Researcher: What is the target, and where does the binder sit on it?

Modeller: The target is a zinc ribbon domain-containing protein from Bacteroidota, and the sequence may be only one domain of it. The binder is a nanobody, a single antibody domain that makes contact mostly through three loops, CDR1 to CDR3. All statements about structure and binding here are computed, taken from a structure prediction model's own scoring of the interface, and none is measured.

Researcher: These are the two starting sequences, each numbered straight along the chain from its first residue.
Target: MDKELAKYIIKYYGGLLNDYERKAYQHILSMSKLGWRRKNKKLLKAYESKGWISTDPKVLELIKNGTEEFFRITAQRILNDHNEQIFINNCSKCKKLTRTPEARQCRHCGNKWFDESKPE
Starting binder: QVQLQESGGGLVQAGGSLRLSCAASGRTSDLFSMGWFRQAPGKEREFVAAVLVNYGFTYYADSVKGRFTISRDNAKNTVFLQMNSLKPEDTAVYYCAGTTDKRVRRPPSSVDYWGKGTQVTVSS

Computed backbone of the complex, before any changes:
Amino acid sequence: MDKELAKYIIKYYGGLLNDYERKAYQHILSMSKLGWRRKNKKLLKAYESKGWISTDPKVLELIKNGTEEFFRITAQRILNDHNEQIFINNCSKCKKLTRTPEARQCRHCGNKWFDESKPE
Amino acid sequence: QVQLQESGGGLVQAGGSLRLSCAASGRTSDLFSMGWFRQAPGKEREFVAAVLVNYGFTYYADSVKGRFTISRDNAKNTVFLQMNSLKPEDTAVYYCAGTTDKRVRRPPSSVDYWGKGTQVTVSS
Repeated sequence: MDKELAKYIIKYYGGLLNDYERKAYQHILSMSKLGWRRKNKKLLKAYESKGWISTDPKVLELIKNGTEEFFRITAQRILNDHNEQIFINNCSKCKKLTRTPEARQCRHCGNKWFDESKPE
Repeated sequence: QVQLQESGGGLVQAGGSLRLSCAASGRTSDLFSMGWFRQAPGKEREFVAAVLVNYGFTYYADSVKGRFTISRDNAKNTVFLQMNSLKPEDTAVYYCAGTTDKRVRRPPSSVDYWGKGTQVTVSS
């Protein structure tokens, strides 16, 4: 699966994540925000107590092969299970993915459309 | 206008393999997805597998998952269906299909372009 498509699906269709995937995604975002501060054990404990990172083995299994693999596998499952709910808003002209499901202009080639970007 | 041409159908023993090809021509830049449907005698045409042309995402009917693999040659606008571990129940006319809708679709009514079909027969 295309890396940009996987990110797009998770960002804009995150309501279709299951519970373990949602916790895994939150864990990824929280660890990214922490950056070098991940070495601060008091801060990690605070995040754990708030549920912003997880120690659940089922959650950690989802992310064991890294963030990109998690996005790819999770986006694949969402498309497999919920395909009719997902609008892949690519440009009709250059075929590149636009920024959002609601975009009406391609950032890559400038093409504009006003009728095709309304998902139901 | 897109034209789709299937090839590779035939007779195979149960447990065997077959590889179908579908070549697209014409306004192929209009295609969002390409894939395969099949129709057994007396049954409705059903979804088998598809690939999103520009994204490499593939999806399958539950009945063929793990046995069939769809792939695409980007340079030639050709999709392939590798069918392994074939069963008599896989006997059908297989149709290449193309869509222009920006959604992942499975119903036959969502298909914009059909091929003429190729017969696959799996003997027991």

Modeller: The modelled site combines the target's first residues, a helix containing Gln76, Leu79, Asn80 and Asn83, and the loop from Phe87 to Leu97, with Pro119 at the edge. It mixes greasy surface with polar groups and a charged lysine, Lys95. In the binder, CDR2 supplies Tyr55 and Phe57, CDR3 supplies Lys102, Arg103 and Val104, and CDR1 adds Ser29 and Phe32.

Researcher: Start with Lys102 in CDR3. What does K102Y do?

Modeller: It ranks worse, so the starting design remains the best design so far. The binder's Lys102 lies against target Phe87, pairs backbone to backbone with Ile88, and reaches the backbone of Asn90 with its side chain. Tyr102 packs on Asn90 and Ser92 instead, keeping only a backbone hydrogen bond to Asn90. The likely cost is the lysine's polar reach, which the bulkier ring doesn't reproduce.

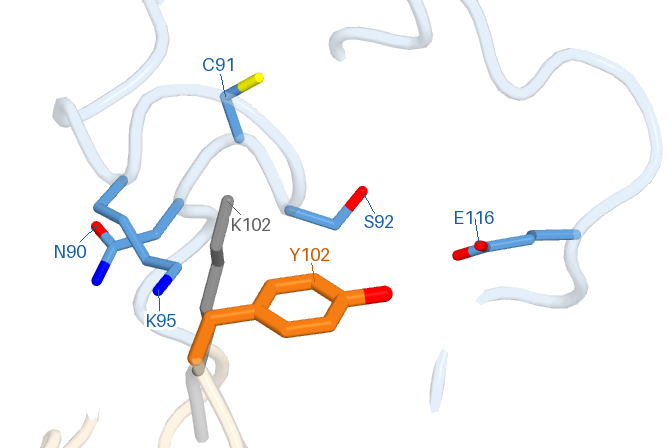
K102Y beside target residues Asn90, Cys91, Ser92, Lys95 and Glu116, with the old side chain gray, the new one orange and the target blue. Here and below, any dashes link polar atoms that lie close in one sampled model; some don't hold up in repeat predictions, and the text doesn't count them.

Researcher: Next door, Arg103 rests on the target's Phe87 and Pro119. Does R103K, which keeps the positive charge, change much?

Modeller: This mutation is predicted to bind worse and is not kept. Lys103 still touches Phe87, but it trades Pro119 for Ser117 and adds a side-chain hydrogen bond to the backbone of Lys118. Meanwhile, neighbouring Lys102 loses its backbone pairing with Ile88. Positive charge alone is apparently not what this position needs.

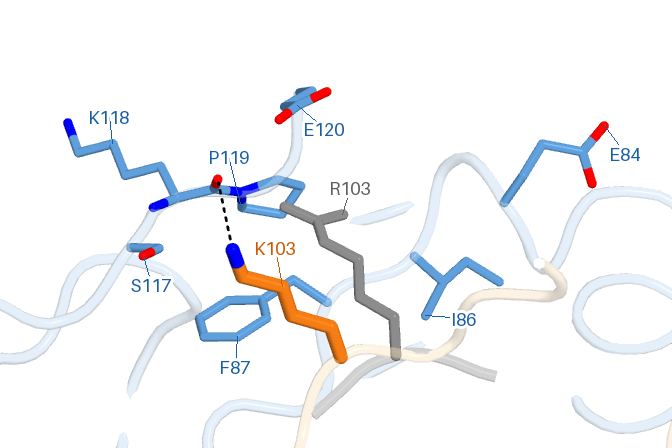
R103K beside target residues Glu84, Ile86, Phe87, Ser117, Lys118, Pro119 and Glu120.

Researcher: Move to CDR2, where Asn54 packs on the target's Lys95. What about N54T?

Modeller: It scores level with the best design so far, which therefore stands. Thr54 makes only marginal contact with Lys95, so the asparagine's packing there probably contributes little.

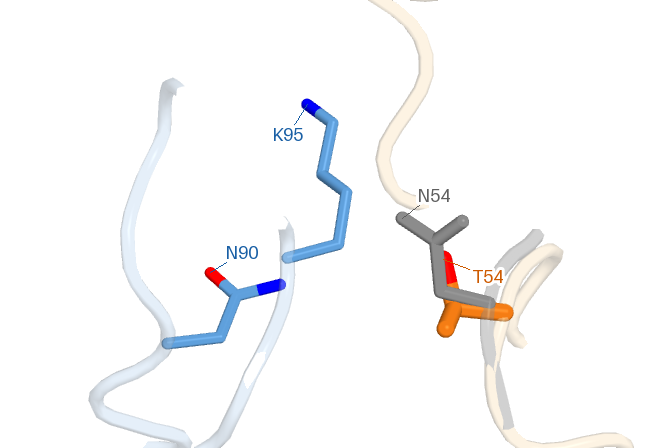
N54T beside target residues Asn90 and Lys95.

Researcher: And a greasy side chain at the same place, N54L?

Modeller: That one is computed to be unfavorable, and Asn54 stays. Leu54 does pack on Lys95, and Arg106 of the binder even gains a hydrogen bond to Asn83, so the contact list doesn't show a loss. A plausible reason is polarity: leucine offers a charged lysine nothing but bulk, whereas asparagine and threonine are both polar.

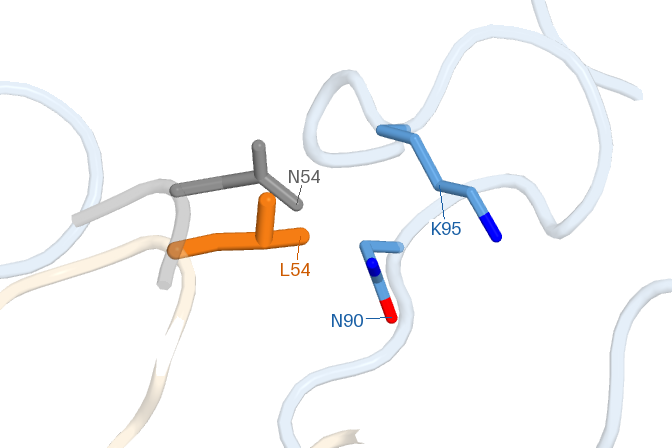
N54L beside target residues Asn90 and Lys95.

Researcher: Back to position 103, with a short polar residue this time: R103T?

Modeller: It ranks far worse, and Arg103 is retained. The predicted placement of Thr103 is too uncertain to read contacts from. Threonine is much smaller than arginine, so it may simply leave the surface around Phe87 and Pro119 poorly covered.

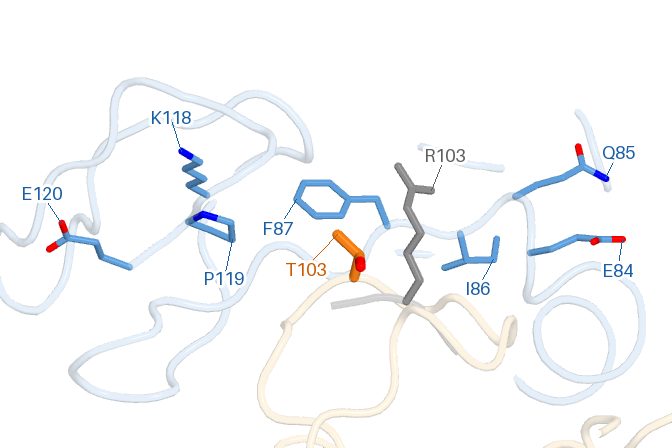
R103T beside target residues Glu84, Gln85, Ile86, Phe87, Lys118, Pro119 and Glu120.

Researcher: In CDR1, Ser29 holds Lys95 through its backbone. Would an acidic side chain, S29D, add something?

Modeller: The mutation scores below the best design so far and is dropped. The backbone hydrogen bond to Lys95 survives, and Val104 gains contacts with Ile86 and Ile88. A negative charge near a lysine might be expected to help, yet no charge pairing appears in the model. The contacts don't explain the drop.

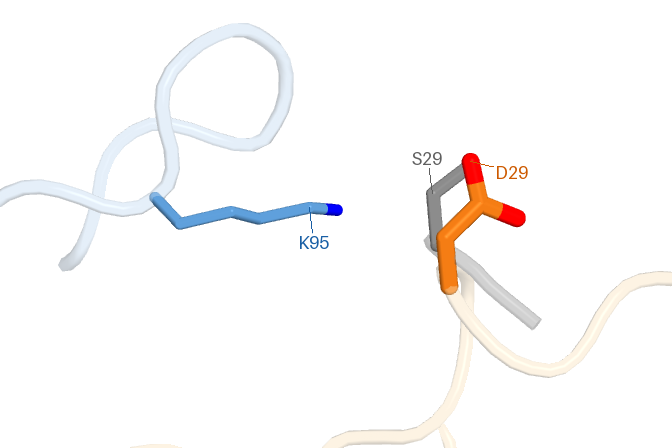
S29D beside target residue Lys95.

Researcher: Does a longer but uncharged side chain, S29Q, behave differently?

Modeller: It is predicted to bind about equally well, so there is no gain to carry forward and Ser29 stays. Gln29 makes the same backbone hydrogen bond to Lys95. That bond doesn't depend on the side chain, which probably explains why the exchange is tolerated.

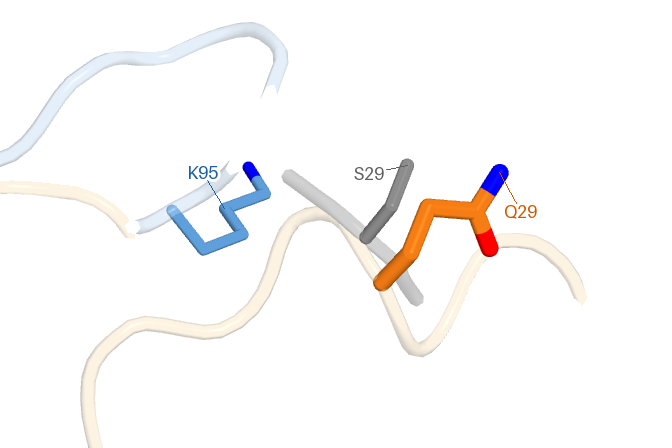
S29Q beside target residue Lys95.

Researcher: Now two mutations together: Y59T + R103Y. Tyr59 is in CDR2 and only grazes Asn80 on the target's helix.

Modeller: The pair is predicted to bind better and becomes the best design so far. Thr59 also just grazes Asn80. The visible change is at Tyr103, which covers Glu84, Ile86, Phe87 and Pro119 and adds a side-chain hydrogen bond to the backbone of Pro119. A broad aromatic ring with a polar end seems to suit this mostly greasy patch, but the two mutations aren't separated here, so neither can claim the gain.

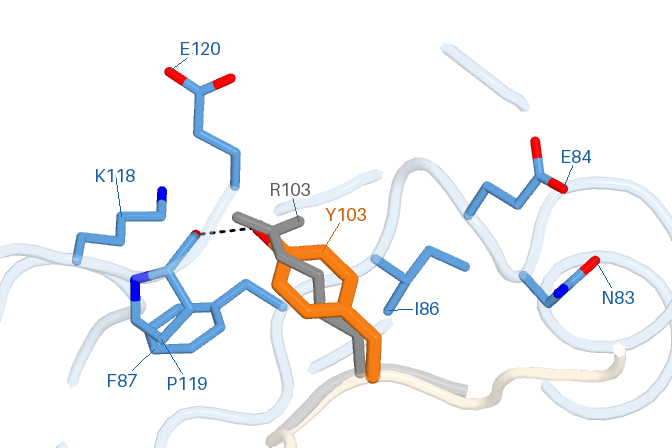
R103Y beside target residues Asn83, Glu84, Ile86, Phe87, Lys118, Pro119 and Glu120.

Researcher: With both of those in place, what does D101G do? Asp101 is in CDR3 but has no steady contact with the target.

Modeller: This step ranks better, and Gly101 is carried forward. Glycine makes no steady contact either. The recorded gain lies elsewhere, in a backbone pairing between the binder's Gly56 and the target's Met1. How a change in CDR3 would bring that about is not clear from the contacts, so the reason stays open.

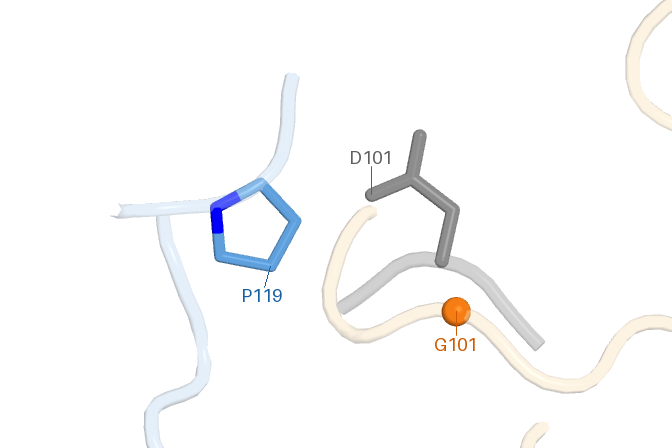
D101G beside target residue Pro119.

Researcher: Phe57 in CDR2 lies across Met1, Gln76, Leu79 and Asn80. Could F57H keep the ring and add polarity?

Modeller: It is computed to be far less favorable, so Phe57 stays. His57 still packs on Met1, Gln76 and Leu79 and gains a hydrogen bond to Asn80. Around it, however, Tyr55 loses its hydrogen bonds to Asp2 and Asn90, and Gly56 loses its pairing with Met1. The smaller, more polar ring is probably a poorer match for Met1 and Leu79, and one new hydrogen bond doesn't make up for the losses.

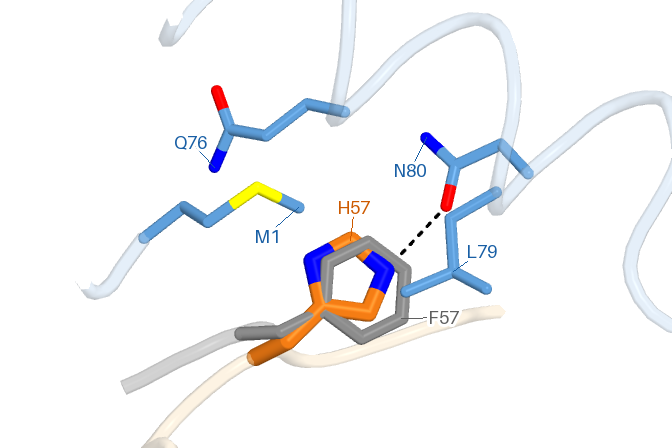
F57H beside target residues Met1, Gln76, Leu79 and Asn80.

Researcher: In the best design so far, Thr59 now hydrogen-bonds to Asn80. What if that is removed with T59A?

Modeller: The design scores far below the best so far, and Thr59 is kept. Ala59 has no group to make that bond and packs on Asn83 instead. Phe57 picks up contacts with Leu5, Ala6 and Ala75, but the hydrogen bonds of Ser29 to Lys95, Tyr55 to Asn90 and Gly56 to Met1 all disappear. Losing the polar group at 59 likely contributes, though the disturbance is wider than one residue.

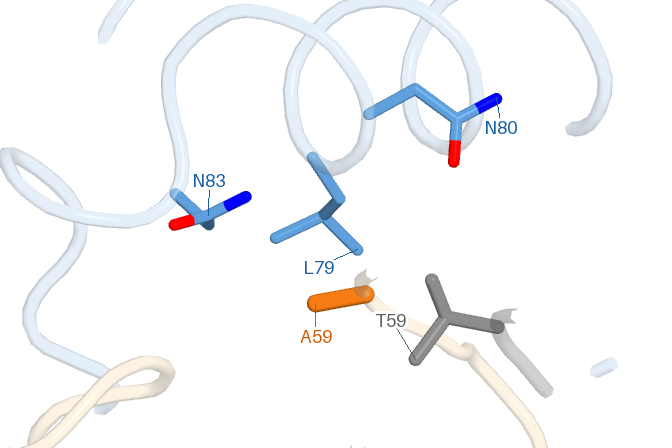
T59A beside target residues Leu79, Asn80 and Asn83.

Researcher: Gly56 pairs with Met1 through its backbone and has no side chain to offer. Does G56K make use of the space?

Modeller: It ranks better, and Lys56 joins the best design so far. The backbone pairing with Met1 remains, the new side chain packs on Met1 and Asp2, and the backbone also hydrogen-bonds to Asp2. Tyr55 gives up its own backbone pairing with Asp2, while Asn54 packs on Lys95. A positive side chain beside the negative Asp2 is a reasonable explanation.

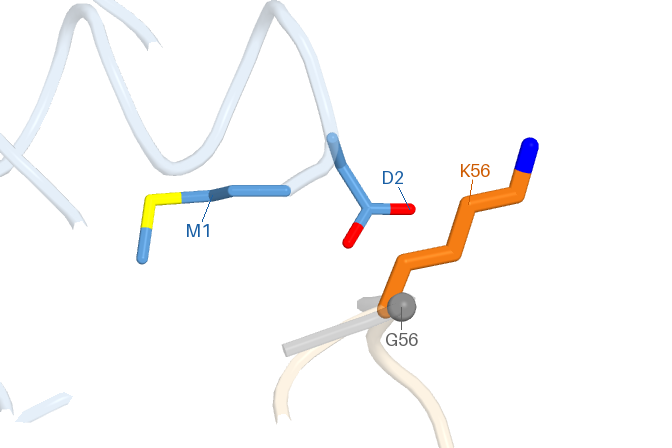
G56K beside target residues Met1 and Asp2.

Researcher: Leu52, also in CDR2, just grazes Ile88. What happens with L52P?

Modeller: The mutation is predicted to bind far worse and is rejected. Pro52 has no steady contact with the target. Phe57 gains Leu5 and Ile88, but Tyr55 loses its hydrogen bond to the backbone of Lys95, and Lys56 loses both its pairing with Met1 and its packing there. Since Leu52 itself touches so little, the harm probably comes through its neighbours in the loop.

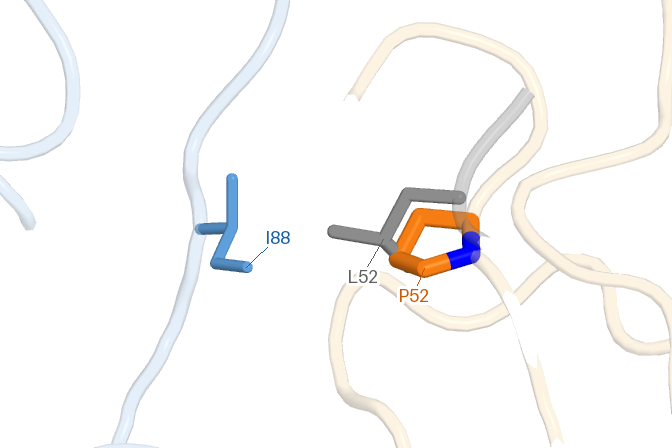
L52P beside target residue Ile88.

Researcher: Is a larger, flat side chain any easier to fit, as in L52F?

Modeller: No, this too ranks far worse, and Leu52 stays. Phe52 makes no steady contact. Phe32 and Val104 gain some, but Tyr55 loses Asp2 and the backbone of Lys95, and Lys56 loses its backbone hydrogen bond to Asp2. The extra size may be what unsettles the loop.

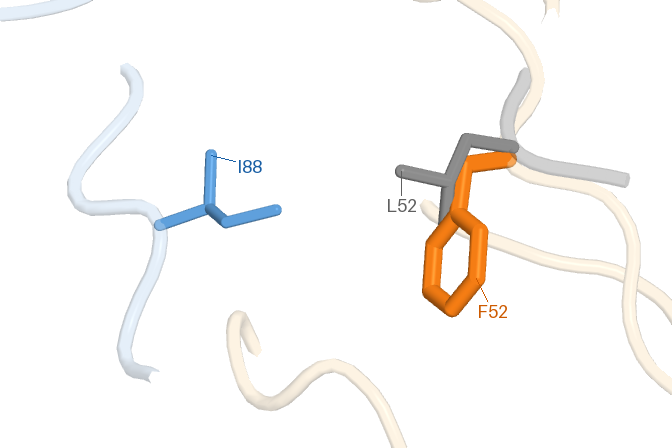
L52F beside target residue Ile88.

Researcher: And S29Q + L52W, which puts a still larger ring at 52 and brings glutamine back at 29?

Modeller: The pair scores far below the best design so far, so neither mutation is adopted. Neither new residue is placed with enough confidence to describe its contacts. S29Q alone made no difference in the earlier background, which points toward the tryptophan, but this step doesn't isolate it.

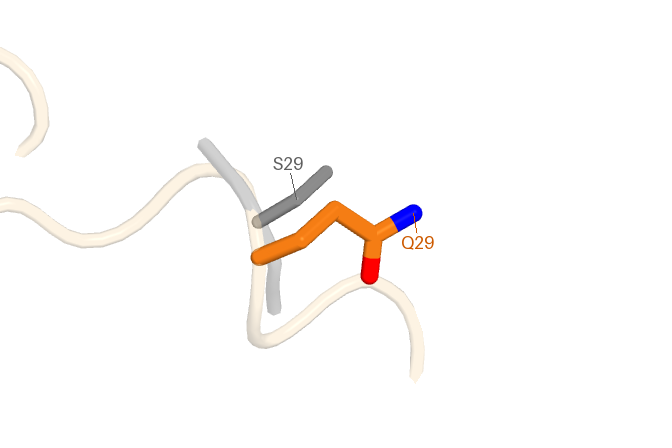
S29Q, from the step that pairs it with L52W, with no target residue close enough to be drawn.

Researcher: Which design comes out on top?

Modeller: The one carrying Y59T, R103Y, D101G and G56K, which is predicted to bind far better than the start.
Final binder: QVQLQESGGGLVQAGGSLRLSCAASGRTSDLFSMGWFRQAPGKEREFVAAVLVNYKFTTYADSVKGRFTISRDNAKNTVFLQMNSLKPEDTAVYYCAGTTGKYVRRPPSSVDYWGKGTQVTVSS

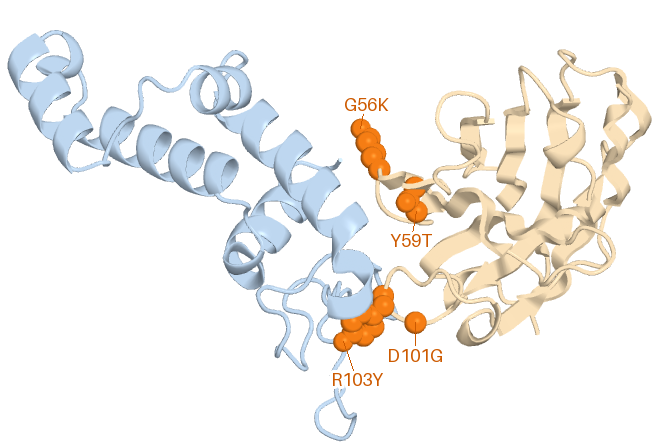
The whole final complex, with the target pale blue, the binder pale orange and the side chains that differ from the start shown as orange spheres.

Researcher: What, then, does this target want from a binder?

Modeller: The predictions favor a CDR2 that lies snugly over the target's first residues and its helix. Position 57 needs phenylalanine's greasy ring against Met1 and Leu79; histidine is strongly disfavored. Position 56 gains from lysine beside Asp2. Position 59 favors threonine over alanine, though its advantage over the original tyrosine was never tested alone. Position 52 should stay leucine: proline and phenylalanine both cost a lot, and tryptophan did no better in a pair.

In CDR3, position 103 appears to want a broad aromatic such as tyrosine over Phe87 and Pro119, with the caveat that it arrived together with Y59T. Lysine and threonine are poorer there than arginine. Lysine suits position 102 better than tyrosine, and glycine is preferred to aspartate at 101 for reasons the contacts leave unclear.

Near Lys95, positions 29 and 54 are more forgiving. Serine or glutamine serves at 29, and asparagine or threonine at 54, while aspartate at 29 and leucine at 54 are best avoided. Tyr55 also makes many contacts in the final model, but no step changes it, so its importance is only suggested.